The target was a bacterial SET domain-containing protein.

Target sequence: MKKKREKLFRHPDIVISTCDFGHGIFTTKSLPADTTLEECPYLRINADECAGTLDDYVFNLESSEDNGSEVYSLVLGWGSLFNHSYKHNTEYWHDTDRDLIVFHTIKKVAAGKQLFVNYGKEWWTSRDLTPE

Starting minibinder sequence: SRIAEAIDEALYSGGYGGDLNNPEAILRVILAIAIAAGKALEVSKLSDDDKKALKSMYKKLEDKDKEDDPDDTDLSKRFRQAAKYIIEDTLDNN

Modelled complex:
């Protein structure tokens, strides 16, 4: 059972800042590839519970073994604020042993640049959109 | 306070009238708190007014959990618990 709320890791050199279309995550210093950015808890959301705006904030977590149903994650903390870019510099993975989603760089990111994820091809094709 | 304004905008500007049964409204509150608290921590610690706003929102979420509202759903209850978690984490780390 849970014992105590785990402290979230958040890299000291990332900040929330404004951009043309809202808010995003930016780095204040150059970051090497494979730098851990944030560890966030998440809520498990069944695919049939996703609707409207919620559908735009969830990540793929896993397929159900029972009936092929999919489970998504709704990321708590700053993880939901990473914006999408076709030329993303950030990826994520689920550490299901700790129930955390972990964001990390996949290339060097210069100081002052925004950190972007790619929502994935399945996200785009399910909405009949193409990444740019 | 900046957090109070962000919470109010999240609850009332989306056309849902502050409905704590609505997962989308609660999600907007979670995001608003993360953004406002992140900006506050960049400049300084949370102000006393920001902390008061967070505690006030926590109380509203608790009070909603105690209501017998037939329109409430399991999904909305989970989102309110997530919002309370984010508020606690924000207050505990500032």
């Amino acid at each position: 059972m849970k014992k105590k709320r785990e402290k979230l890791f958040r890299h000291p050199d990332i900040v929330i800042s404004t951009c043309d279309f809202g808010h995003g995550i930016f780095t204040t210093k150059s970051l090497p590839a494979d730098t851990t950015l944030e560890e966030c808890p998440y809520l498990r959301i069944n695919a049939d519970e996703c609707a409207g705006t919620l559908d735009d904030y969830v990540f793929n977590l896993e397929s159900s073994e029972d009936n092929g149903s999919e489970v998504y994650s709704l990321v708590l903390g700053w993880g939901s604020l990473f914006n999408h870019s076709y030329k993303h510099n950030t990826e994520y993975w689920h550490d299901t042993d700790r129930d955390l989603i972990v964001f990390h760089t996949i290339k060097k990111v210069a100081a002052g640049k925004q950190l972007f994820v790619n929502y994935g091809k399945e996200w785009w094709t399910s909405r009949d959109l193409t990444p740019e | 306070s900046r957090i109070a304004e962000a919470i109010d905008e999240a609850l009332y500007s989306g056309g849902y009238g502050g409905d704590l049964n609505n997962p989308e409204a609660i999600l907007r509150v979670i995001l608003a708190i993360a953004i406002a608290a992140g900006k506050a921590l960049e400049v300084s610690k949370l102000s006393d007014d920001d902390k008061k706003a967070l505690k006030s929102m926590y109380k509203k979420l608790e009070d909603k959990d105690k209501e017998d509202d037939p329109d409430d759903t399991d999904l909305s209850k989970r989102f309110r618990q997530a919002a309370k978690y984010i508020i606690e984490d924000t207050l505990d780390n500032n």

All structures and binding effects described here were predicted by computation, and none was measured at the bench.

## Round 1: Ile35Tyr

Ile35Tyr put an aromatic ring on helix 2 of the binder. The starting design had no reliable placement on the target, so the contacts of its residues were unknown. Introduced into the binder, the replacement gave a predicted affinity that was roughly conserved. Tyr35 lay against target His23 without evident benefit, and the starting design remained the current lead.

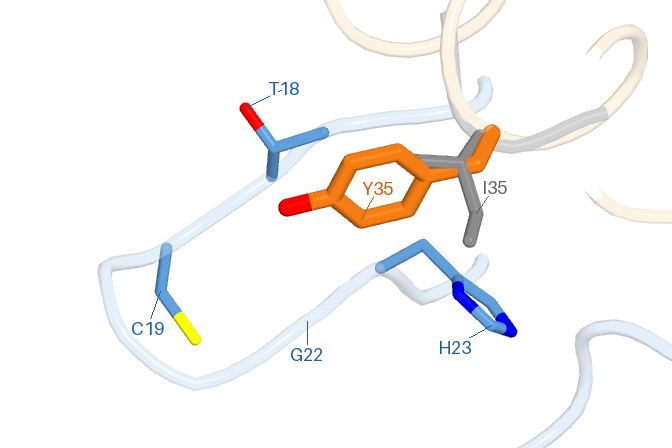
Ile35Tyr near target Thr18, Cys19, Gly22 and His23, with the old binder laid onto the new pose, the old side chain gray, the new one orange and target residues blue. In every panel, a dashed line is a polar contact in that particular model; the discussion ignores those that don't recur across predictions.

## Round 2: Asp92Phe

Asp92Phe exchanged an acid near the end of binder helix 4 for a hydrophobic ring. Once it was introduced, the design became neither a tighter nor a weaker binder in the model. Phe92 rested against target Arg5, apparently adding little, and was not kept.

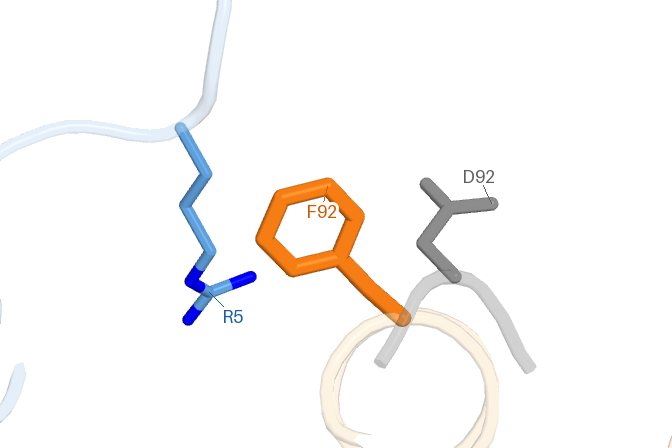
Asp92Phe beside target Arg5.

## Round 3: Phe79Tyr/Ala82Arg

Phe79Tyr/Ala82Arg added a hydroxyl and a long, positively charged side chain to helix 4. What the pair produced was weaker predicted binding, and it was dropped. The binder's placement stayed uncertain, so no contact explained the loss, and neither replacement could be blamed alone.

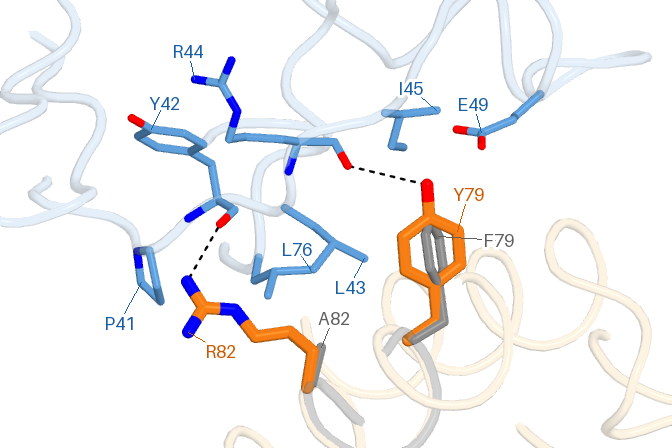
Phe79Tyr/Ala82Arg near target Pro41, Leu43, Ile45 and Leu76, with the old binder laid onto the new pose.

## Round 4: Ile35Leu/Arg78Pro

Ile35Leu/Arg78Pro reshaped a hydrophobic side chain on helix 2 and put proline into helix 4. On this prediction, the pair would make binding weaker, so the current lead stood. Neither new residue could be placed reliably. Proline lacks the backbone amide hydrogen that helices use for hydrogen bonding, making it the likelier cause, though it was not tested alone.

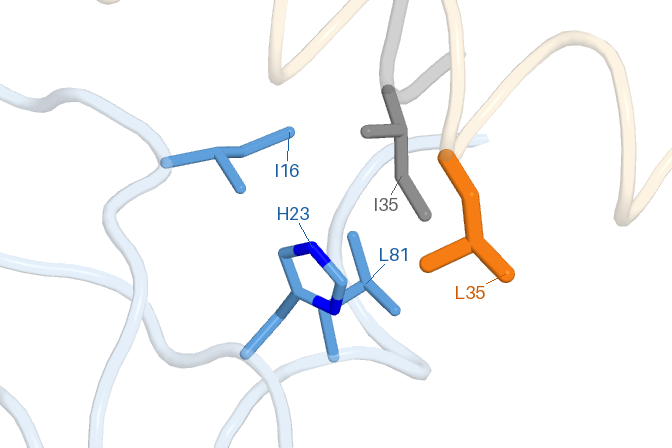
Ile35Leu near target Ile16, His23 and Leu81.

## Round 5: Glu24Ser/Glu42Met

Glu24Ser/Glu42Met removed two negative charges from helix 2. Scoring the pair suggested essentially unchanged binding to the target. There was still no dependable pose to interpret, and both replacements were set aside.

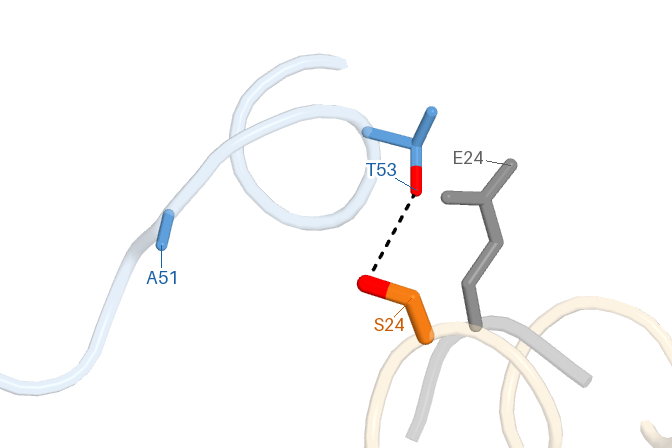
Glu24Ser near target Ala51 and Thr53.

## Round 6: Lys39His/Glu88Asp

Lys39His/Glu88Asp placed an imidazole on helix 2 and shortened an acid on helix 4. Introduced together, they left the computed affinity about where it had been. His39 grazed target Ile16 and His23, and Asp88 only brushed target Arg5. Such light contacts probably counted for little, and the pair was not kept.

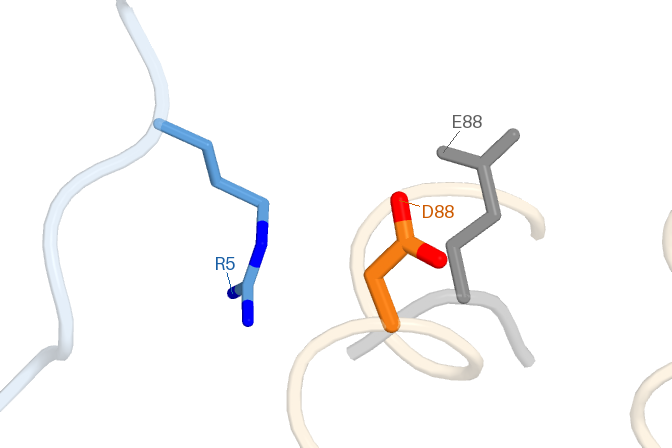
Glu88Asp beside target Arg5.

## Round 7: Glu88Asp

Glu88Asp was next made alone in the starting design. Once it was introduced, the binder was predicted to be neither tighter nor weaker. Asp88 made no lasting contact with the target, consistent with the length of this acid mattering little. The current lead was unchanged.

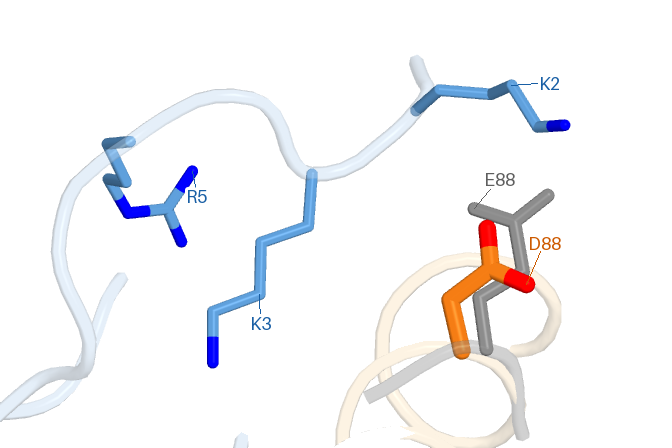
Glu88Asp with target Lys2, Lys3 and Arg5.

## Round 8: Leu27Val/Ala34Thr

Leu27Val/Ala34Thr put two beta-branched residues on helix 2, at positions whose earlier contacts were unknown. What the pair produced, where the target was concerned, was far tighter predicted binding, and this variant became the current lead.

The binder now had a defined pose, with Val27 against target Thr53 and Leu54, and Thr34 against target Trp78. The shorter valine may have let the helix sit closer, while threonine may have offered the indole more surface than alanine could. Their separate contributions were not resolved.

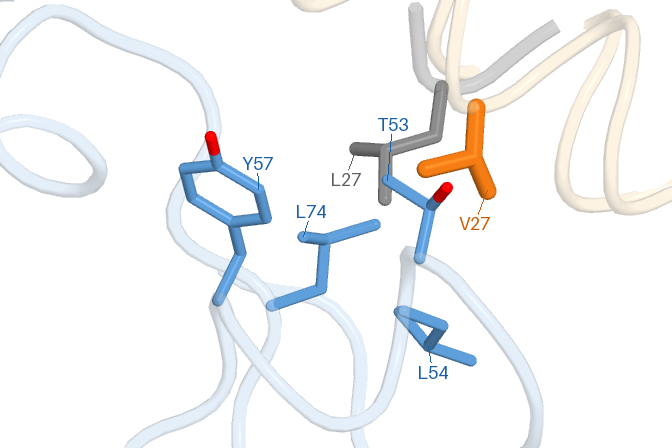
Leu27Val among target Thr53, Leu54, Tyr57 and Leu74.

## Round 9: Glu42Asp/Tyr85Asp

Glu42Asp/Tyr85Asp changed both helices 2 and 4. In the current lead, Glu42 touched target Val15, while Tyr85 lay against target Met1, Pro41 and Leu76. On this prediction, the pair would make binding little different, and it was not carried forward.

Asp42 scarcely reached Val15, and Asp85 held no steady contact. Binder Val27 shifted from target Thr53 and Leu54 to Tyr57 and Leu74, while binder Glu24 traded its hydrogen bond to the Thr53 backbone for contact with Tyr57. This rearrangement may have offset the loss of the ring.

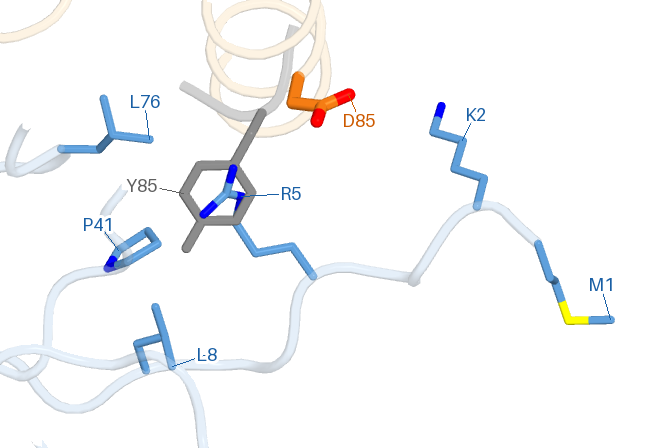
Tyr85Asp near target Met1, Arg5, Pro41 and Leu76.

## Round 10: Arg78Glu

Arg78Glu reversed a charge on helix 4. Arg78 had formed a hydrogen bond to the backbone of target Arg44 and a salt bridge with target Glu49. Scoring the replacement suggested nearly unchanged binding, and the current lead kept its arginine. Glu78 lost both interactions and only skimmed target Leu43, so the contacts did not explain why it was tolerated.

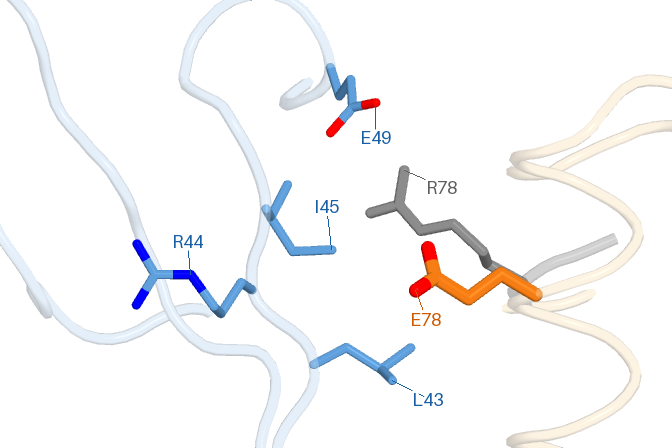
Arg78Glu near target Leu43, Arg44, Ile45 and Glu49.

## Round 11: Phe79Leu

Phe79Leu replaced a ring on helix 4 that had touched target Leu43, Ile45 and Leu54. Introduced into the binder, it gave a greatly improved predicted affinity and joined Val27 and Thr34 in the current lead.

Leu79 contacted only Leu43. Binder Arg28 lost its packing against target Thr53, binder Asp92 lost a salt bridge with target Arg5, and binder Asp74 came near the like charge of target Glu49. The contacts alone therefore did not explain the gain. Possibly the smaller, more flexible leucine fitted this hydrophobic patch with less strain.

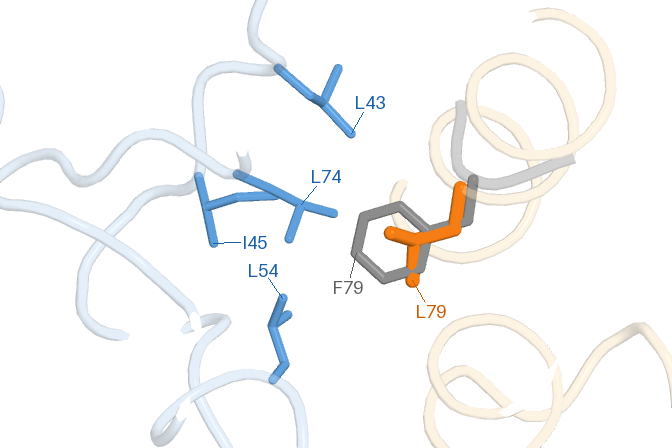
Phe79Leu among target Leu43, Ile45, Leu54 and Leu74.

## Round 12: Leu79Trp

Leu79Trp put an indole where leucine had touched target Leu43. Once it was introduced, the design became a far weaker binder in the model, and leucine was retained.

Trp79 reached target Leu43, Ile45, Leu54 and Leu74, but binder Val27 lost target Thr53, and binder Arg78 lost target Leu43. The bulky ring probably propped its neighbours away from the surface. That reading fitted the order of leucine, then phenylalanine, then tryptophan, and was compatible with the tyrosine variant of round 3.

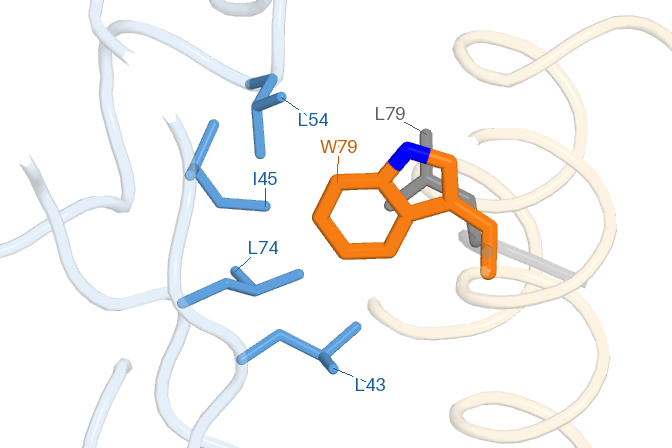
Leu79Trp among target Leu43, Ile45, Leu54 and Leu74.

## Round 13: Ala82Met

Ala82Met lengthened a helix 4 side chain whose methyl group had rested against target Leu76. What it produced was weaker computed binding, and alanine stayed.

Met82 reached target Pro41, Tyr42 and Leu43 instead. Binder Val27 left target Thr53 for Tyr57 and Leu76, binder Ile30 also met Leu76, and binder Leu75 lost target Glu49. The site seemed to lack room for a long side chain unless the helices shifted, which would also fit the arginine variant of round 3.

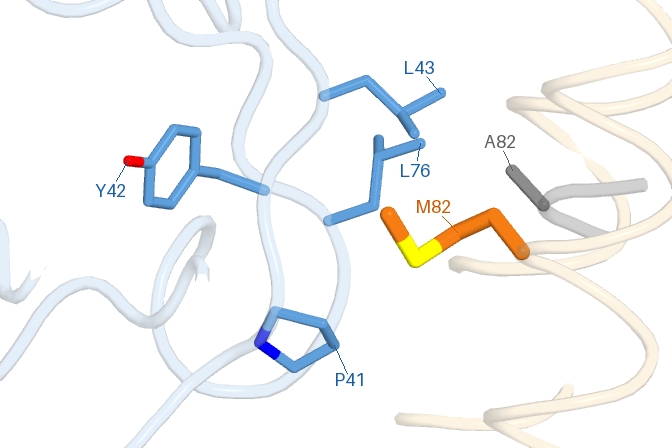
Ala82Met near target Pro41, Tyr42, Leu43 and Leu76.

## Round 14: Arg28Ala/Leu75Ala

Arg28Ala/Leu75Ala cut two side chains back to methyl groups. Arg28, on helix 2, had only grazed target Thr53, while Leu75, on helix 4, had leaned on target Glu49. On this prediction, the pair would make binding much weaker, and it was discarded.

Neither alanine kept a steady target contact. Binder Glu24 lost its hydrogen bonds to Thr53 and binder Val27 lost its packing there, although binder Asp92 regained its salt bridge with target Arg5. Removing both side chains probably loosened this end of the interface, but their individual shares were unknown.

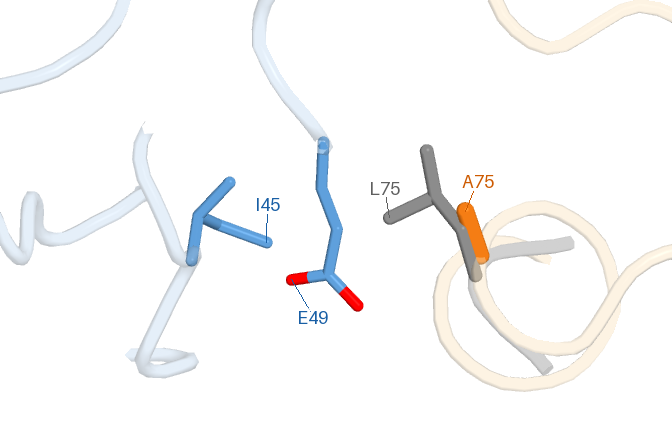
Leu75Ala near target Ile45 and Glu49.

## Round 15: Glu24Thr

Glu24Thr shortened a helix 2 residue that had lain against target Thr53 and hydrogen-bonded to both its backbone and side chain. Scoring it suggested poorer binding to the target, so glutamate stayed.

Thr24 made only glancing contact with target Ala51, Gly52 and Thr53, and binder Val27 also lost Thr53. New salt bridges from binder Asp89 and Asp92 to target Arg5 did not compensate. Threonine was probably too short to maintain the hydrogen bonds. Serine may have been tolerated in round 5 because that binder had no settled pose to lose.

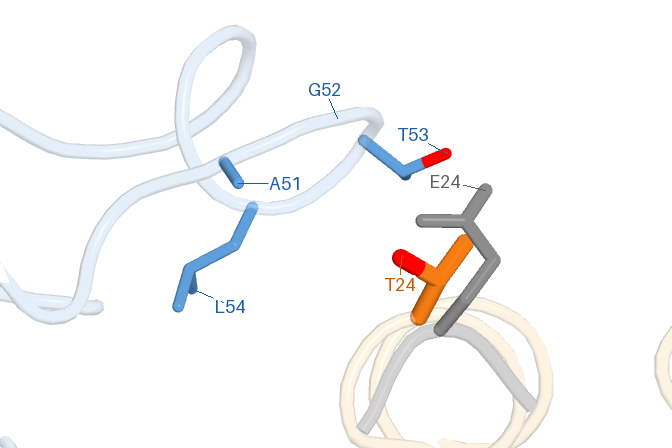
Glu24Thr near target Ala51, Gly52, Thr53 and Leu54.

## Round 16: Arg78Leu

Arg78Leu replaced the arginine that touched target Leu43, hydrogen-bonded to the Arg44 backbone and paired with Glu49. Introduced into the binder, it gave a compromised predicted affinity and was not kept.

Leu78 contacted target Leu43 and Ile45. Binder Leu79 gained target Leu54 and binder Asp92 paired with target Arg5, but binder Ala82 lost target Leu76. Since glutamate had been tolerated here, the missing salt bridge was an incomplete explanation. The position may prefer a long polar side chain, or arginine may have mattered more once Leu79 was present.

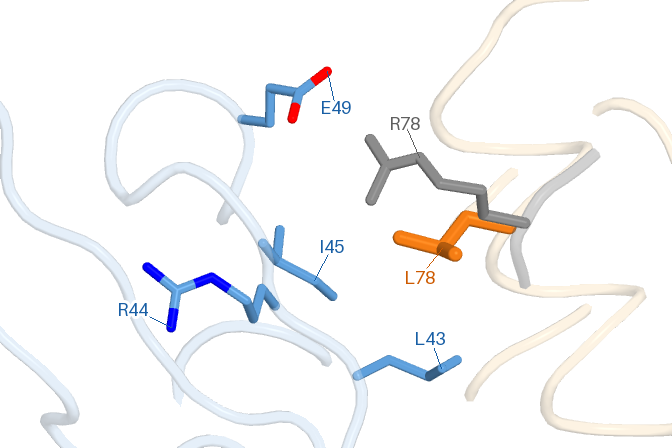
Arg78Leu near target Leu43, Arg44, Ile45 and Glu49.

## The resulting design

The best design overall was Leu27Val/Ala34Thr/Phe79Leu. It was predicted to bind far better than the start, with a confidently modelled interface.

Final sequence: SRIAEAIDEALYSGGYGGDLNNPEAIVRVILAITIAAGKALEVSKLSDDDKKALKSMYKKLEDKDKEDDPDDTDLSKRLRQAAKYIIEDTLDNN

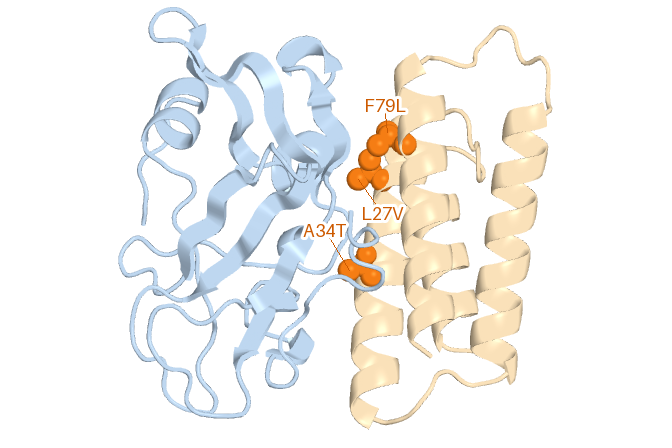
The whole final complex, with the target pale blue, the binder pale orange and the side chains that differ from the start as orange spheres.

## What the target wanted from a binder

The predictions favored an interface built from binder helices 2 and 4. On helix 2, they favored compact Val27 against target Thr53 and Leu54 together with Thr34 against target Trp78, and a long hydrogen-bond acceptor, Glu24, reaching target Thr53. Binder Leu31 met target Tyr57, binder Ile35 met target His23 and Leu81, and binder Lys39 met target Ile16 and His23, though no round showed these to be essential.

On helix 4, they favored a medium aliphatic residue at position 79 against target Leu43, a small one at 82 against target Leu76, and probably a long polar one at 78. Binder Arg28 and Leu75 were best retained, whereas Glu42 and Tyr85 tolerated joint replacement. The changes to avoid were aromatic bulk at binder position 79, a long side chain at 82, threonine at 24, and leucine or probably proline at 78. Side chains that fitted the available space were predicted to serve better than larger ones that touched more of the target.